Researcher: The target is a dehydrogenase from Enterobacterales, possibly just one domain of it. The site is a surface formed by a helix, strands and loops, and the binder is a 71-residue minibinder.

Target sequence: MIETRRTQRNFSHVSQVQLSHWLWLTGRVMAVGHSGYGFPLTQRPVPSAGAIHPIHIVLSLPERDGWQLYLPDMHALAPLRIPEQTRFEIRDELLPVIDIQSGIIVRLIAEPGKTSAKYSDADSLVWRDSGVLVGQMALVAEALECNFCPLGITGHDWCSGLKLEGRLAGTGLAVFGSR

Starting binder: MGVLRVKIYPEEDEDNYIELWFNNFKEAFEKRERILERLIEEEEDEEYKEFLKKILKKLKKKIKKYKEENR

The two are predicted to dock like this:
């Protein structure tokens, strides 16, 4: 416990089994319901206000260029199509903050418009949803003998570079790696 | 227990694909097919809808080939 704390920042390569299980237990769609808002409601491993789940999971894998979007209905990853000018070398940007090693960079990116379809004060509910998801991600990482380190970076600038006119909001950034 | 990974490319562009994870070979491919059909129906962006349609077409081919090889 205390004697092992100095290795808590180890971010070794995450296996495909670990990554698949981590996403399965944190983000997958378990059931789908009708909403009347133009998008379905879903049940997922974490709760969300109104079962809306506005948070996307976006990953930078150490062995792949660019970013991967988690598709929770399909339990799949797909390359995120982004404008060329928004490609940043995020690993260099994080060097002063944390040694990523072979870890995965995790972005939590919200569609606040989904939550505001039902709730007038949607921003606070979106942030609460992000925090609940971060908590689950950390707990599942621990169960998989992995480290999950949320950072004090929301990803606002990265989302602005996507040029989607404020449709997306950065709600978190973290590093995920095997011990 | 391993995880089967299947990449599906709608075009010859290596930057456009979807990578599916299956817990095992007995997981229902048809369930994934039906989910993808729903996603296509619900998608409002025409460019992404076309991407999904091409993925579906190739997924159907992979399912057919898998069933023939594992009869």
């Amino acid at each position: 416990m205390i004697e092992t704390r100095r290795t808590q920042r180890n971010f070794s390569h995450v296996s495909q089994v670990q990554l698949s299980h981590w996403l399965w237990l944190t983000g997958r769609v378990m059931a789908v319901g009708h909403s009347g808002y133009g998008f379905p409601l879903t049940q997922r491993p974490v709760p969300s206000a109104g079962a809306i789940h506005p948070i996307h999971i976006v990953l930078s894998l150490p062995e792949r260029d660019g970013w991967q979007l988690y598709l929770p209905d399909m339990h799949a990853l797909a390359p995120l199509r982004i404008p060329e000018q928004t490609r940043f070398e995020i690993r260099d940007e994080l060097l002063p903050v944390i040694d990523i090693q072979s870890g995965i960079i995790v972005r939590l990116i919200a569609e606040p418009g989904k939550t505001s379809a039902k709730y007038s004060d949607a921003d606070s509910l979106v942030w609460r949803d992000s925090g609940v998801l971060v908590g689950q991600m950390a707990l599942v990482a621990e169960a998989l003998e992995c480290n999950f380190c949320p950072l004090g970076i929301t990803g606002h600038d990265w989302c602005s570079g996507l040029k989607l006119e404020g449709r997306l909001a950065g709600t978190g950034l973290a590093v995920f790696g095997s011990r | 227990m391993g995880v089967l990974r299947v990449k599906i490319y709608p075009e010859e562009d290596e930057d456009n694909y979807i990578e599916l994870w299956f817990n095992n070979f007995k997981e229902a491919f048809e369930k994934r097919e039906r989910i993808l059909e729903r996603l296509i129906e619900e998608e409002e962006d025409e460019e992404y809808k076309e991407f999904l349609k091409k993925i579906l077409k190739k997924l159907k081919k992979k399912i057919k080939k898998y069933k023939e090889e594992n009869r």

Modeller: Structures and outcomes here are computed, not measured, with each binding change reflecting a model's assessment of the interface. Each design is compared with the parent, the best so far. The starting binder has no reliable placement on the target.

Researcher: What does R32W do, in the binder's first helix?

Modeller: It ranks lower. Neither the arginine nor the tryptophan version docks convincingly, so contacts cannot explain why.

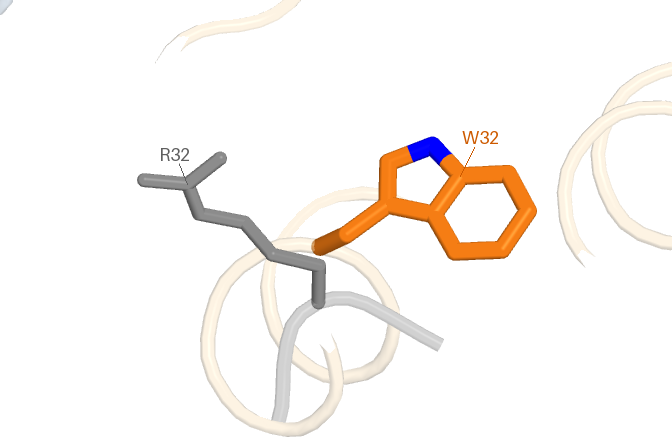
R32W, with no target residue near enough to draw; close-ups show the old side chain gray, the new one orange and target residues blue. In every panel, a dashed line is a polar contact in that particular model; the text follows the consensus of the predictions, so the two can differ.

Researcher: And R32Y?

Modeller: This is a poorer predicted binder too. With a smaller aromatic ring the placement stays uncertain, and the arginine is kept.

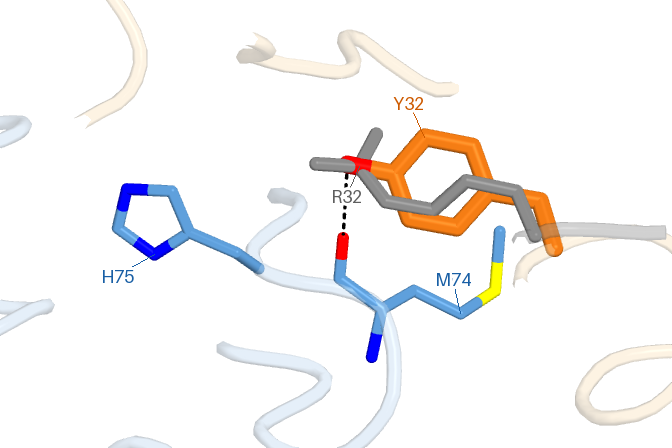
R32Y with target M74 and H75.

Researcher: What about Y48D, in the second helix?

Modeller: It is predicted to be damaging. A ring gives way to a short acid, but without a dependable pose I cannot tie that to any contact.

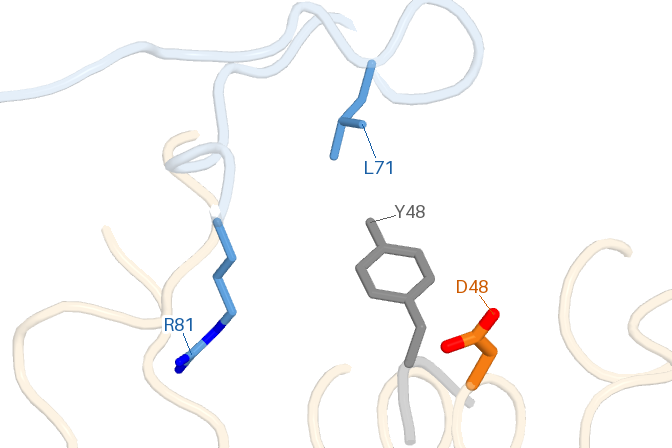
Y48D with target L71 and R81.

Researcher: Suppose I18V, in the second strand, comes with K31E and I35V in the first helix?

Modeller: The modelled interface improves greatly, and this becomes the parent. A defined pose appears. Binder E31 lies against target W24 and forms a salt bridge with target R28, which the old lysine would presumably repel. Binder V35 rests on target V29 and M30, while binder V18 grazes target A76 and L77. No mutation is tested alone, so none gets individual credit.

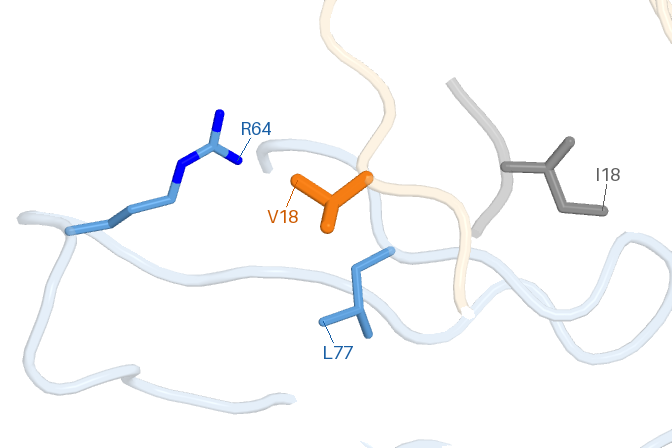
I18V with target R64 and L77.

Researcher: How does L39V fare, further along that helix?

Modeller: It is predicted to bind more tightly and is carried forward. The leucine sits against target V32, P40 and D73, whereas valine only brushes V32 and D73. Binder W21 gains a hydrogen bond to target H75. Less bulk may let the binder settle better.

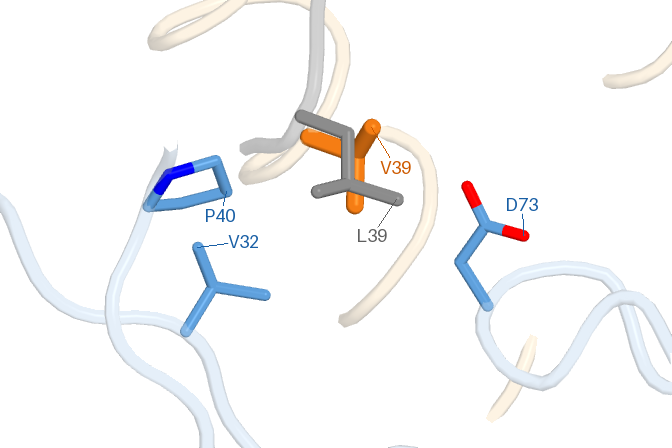
L39V with target V32, P40 and D73.

Researcher: What of W21T in the second strand, with E31V and E42Y in the first helix?

Modeller: The modelled interface deteriorates sharply. Binder W21 lies against target Q16, L19, S20 and L77 and hydrogen-bonds with H75, but threonine merely skims Q16. Binder V31 loses the contacts with target W24 and R28, salt bridge included. Binder Y42 covers target V32, G33, H34 and P40, but lacks the glutamate's hydrogen bond to H34. Any of these could contribute.

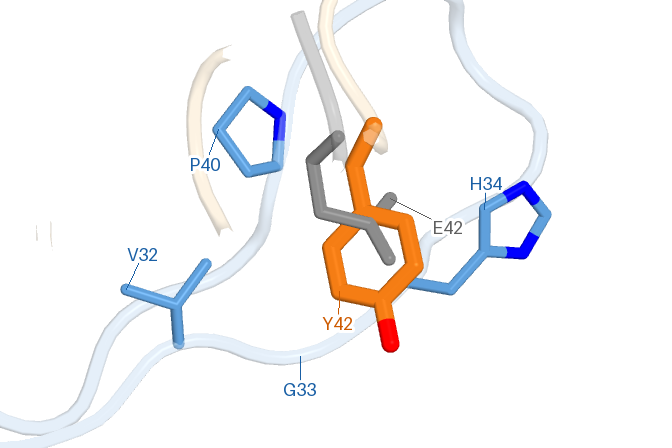
E42Y with target V32, G33, H34 and P40.

Researcher: And Y17E, in the loop before the second strand?

Modeller: That design is predicted to bind more weakly. Both side chains touch target P79, but the pose shifts, and binder V3 leaves target V17 and S20. An aromatic ring probably suits the proline's nonpolar face better than a carboxylate does.

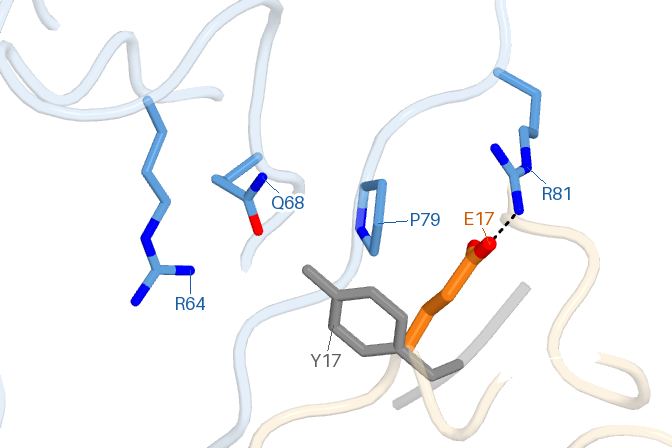
Y17E with target R64, Q68, P79 and R81.

Researcher: What happens with R32L?

Modeller: It ranks far lower. In the parent, binder R32 leans on target W24 and hydrogen-bonds to the backbone of target V29, P72 and D73. Leucine touches target M74 and H75 instead, and its side chain cannot donate hydrogen bonds. Those bonds seem to outweigh the arginine's proximity to the positive target R28.

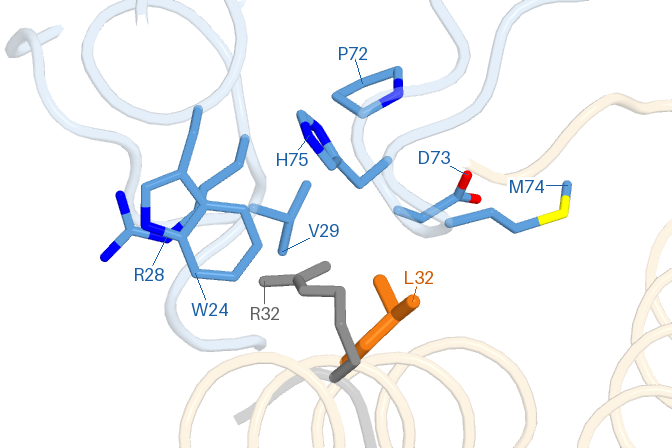
R32L with target W24, R28, V29, P72, D73, M74 and H75.

Researcher: How about N23P, in the second strand?

Modeller: It is predicted to be advantageous, giving a new parent. Proline keeps the contact with target W24 but gives up the asparagine's hydrogen bond to target S20. Binder W21 now makes a backbone hydrogen bond with S20, and binder V3 reaches target Q16. Proline's rigidity may hold the strand in a favorable shape.

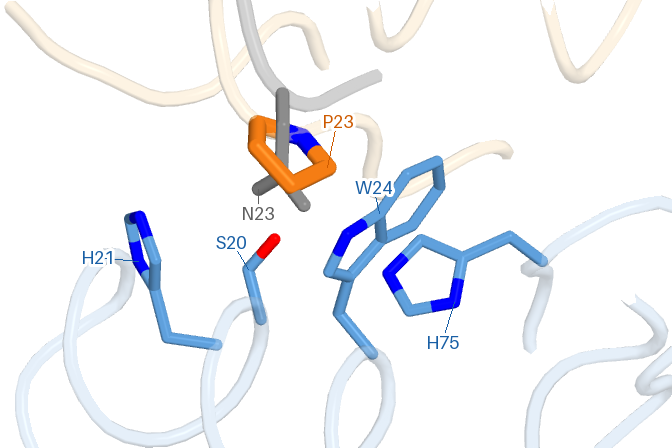
N23P with target S20, H21, W24 and H75.

Researcher: What does W21F do?

Modeller: Predicted binding weakens. Tryptophan nestles against target Q16, L19 and L77, with hydrogen bonds to S20 and H75. Phenylalanine retains only the S20 bond, and the pose moves. Taken with the threonine design, this suggests the spot needs the large indole ring.

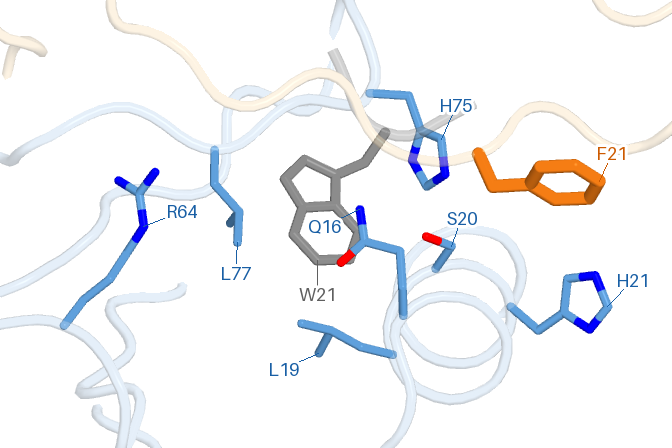
W21F with target Q16, L19, S20, H21, R64, H75 and L77.

Researcher: Now M1G at the N-terminus, E19D in the second strand and V39K in the first helix, together?

Modeller: The combination ranks lower, and the binder shifts. Binder E19 has a salt bridge with target R64 and a backbone pairing with target L77; aspartate trades both for a backbone hydrogen bond with target Q16. Binder K39 settles against target D73, which valine only brushes. Binder position 1 makes no lasting contact either way. This design cannot separate their effects.

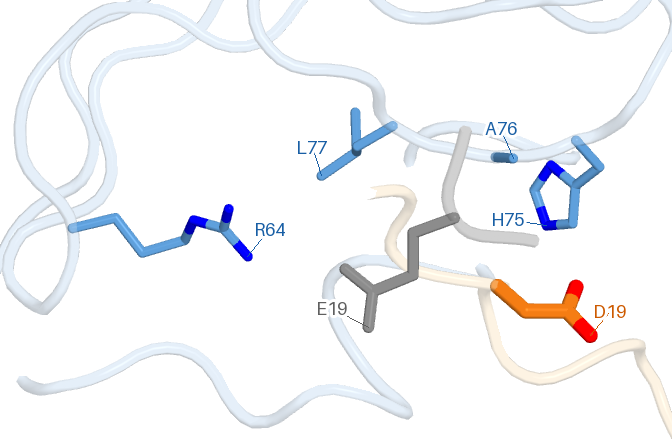
E19D with target R64, H75, A76 and L77.

Researcher: And M1G alone?

Modeller: It is a poorer predicted binder. Neither methionine nor glycine steadily touches the target. Binder K7 moves away from target R64, but separating like charges should help, so the contacts leave this unexplained.

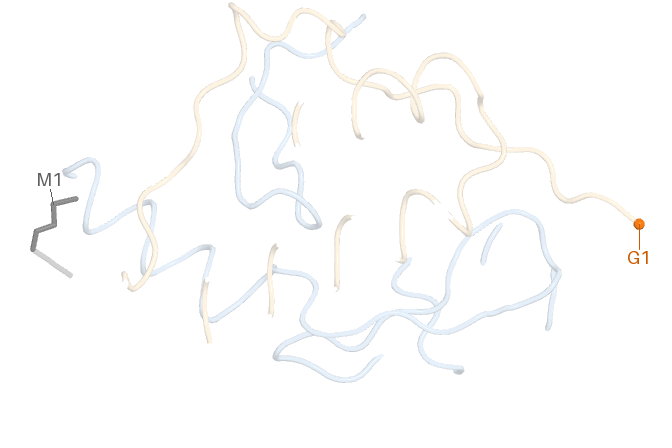
M1G, with no target residue near enough to draw.

Researcher: What about E19D alone?

Modeller: The modelled interface deteriorates. Again the links to target R64 and L77 give way to a bond with target Q16, and the pose shifts. Aspartate keeps the charge but is one carbon shorter, so reach probably matters.

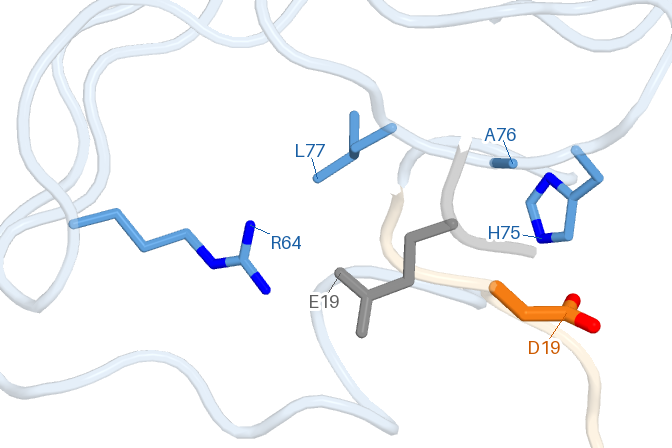
E19D with target R64, H75, A76 and L77.

Researcher: How does Y17E fare in the parent carrying N23P?

Modeller: It is predicted to bind much more weakly. This time the glutamate loses the tyrosine's contact with target P79 and only grazes target L77. The binder repositions, pulling its V3 off target Q16, V17 and S20. The tyrosine plausibly helps fix the pose.

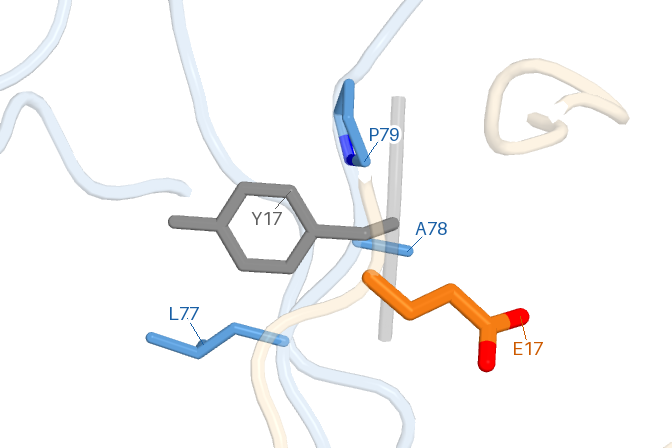
Y17E with target L77, A78 and P79.

Researcher: And F25M, in the loop before the first helix?

Modeller: That ranks lower. Phenylalanine touches target H21 only lightly, and methionine makes no steady contact. So small a loss hardly explains the accompanying change of pose; the ring may support the binder's own fold.

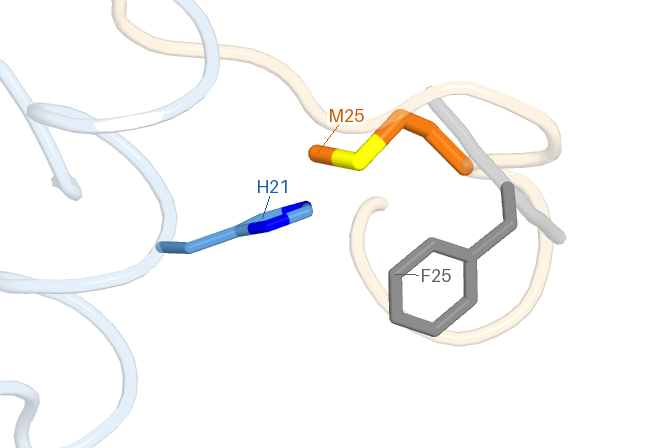
F25M with target H21.

Researcher: What does E19L do?

Modeller: It is predicted to be damaging. The salt bridge to target R64 and the pairing with target L77 disappear, leaving glancing contacts with target Q16, H75 and A76 in a shifted pose. Alongside aspartate, this suggests that both charge and length matter.

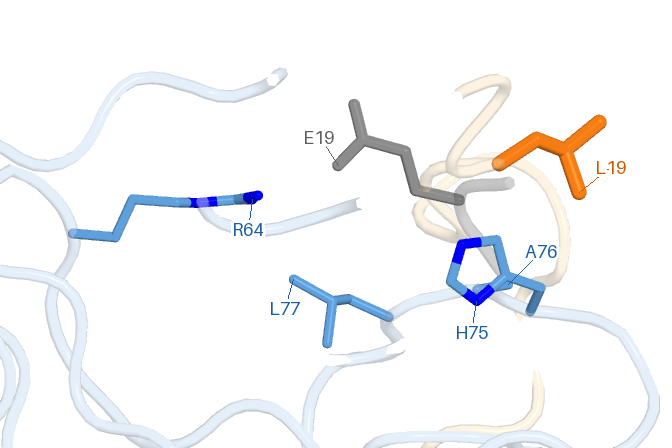
E19L with target R64, H75, A76 and L77.

Researcher: Which design is best overall?

Modeller: The one carrying I18V, N23P, K31E, I35V and L39V. It ranks far above the start and has a confidently predicted interface.

Final binder: MGVLRVKIYPEEDEDNYVELWFPNFKEAFEERERVLERVIEEEEDEEYKEFLKKILKKLKKKIKKYKEENR

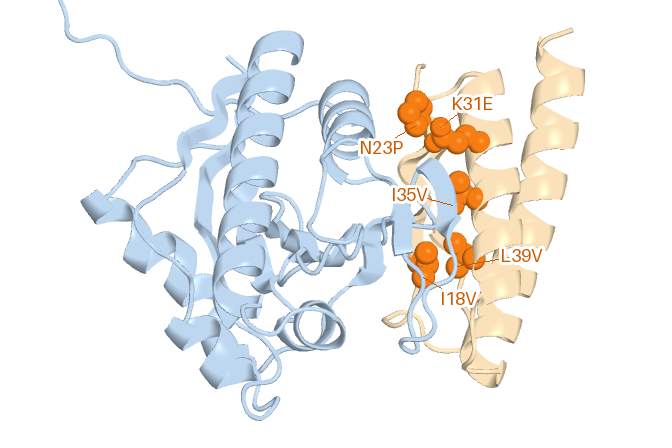
The final complex, target pale blue and binder pale orange, with side chains that differ from the start as orange spheres.

Researcher: So what does this target want from a binder?

Modeller: The predictions favor a strand that pairs with the target backbone at H75 and L77. On and beside that strand, they favor tyrosine at binder 17 against target P79, glutamate at 19 reaching target R64, tryptophan at 21 against target Q16, L19 and L77, and proline at 23 against target W24.

In the first helix, they favor arginine at binder 32, bonding to the target backbone, and a compact valine at 39. Glutamate at 31 facing target R28 and valine at 35 against target V29 and M30 belong to the best design, though neither is tested alone. Binder L36, L52 and I55, never varied, provide nonpolar cover for target M74.

The predictions argue against an acid at binder 17, a shorter or uncharged residue at 19, a smaller side chain at 21 and a hydrophobic replacement at 32. They also favor keeping binder M1 and F25, despite how little either touches the target.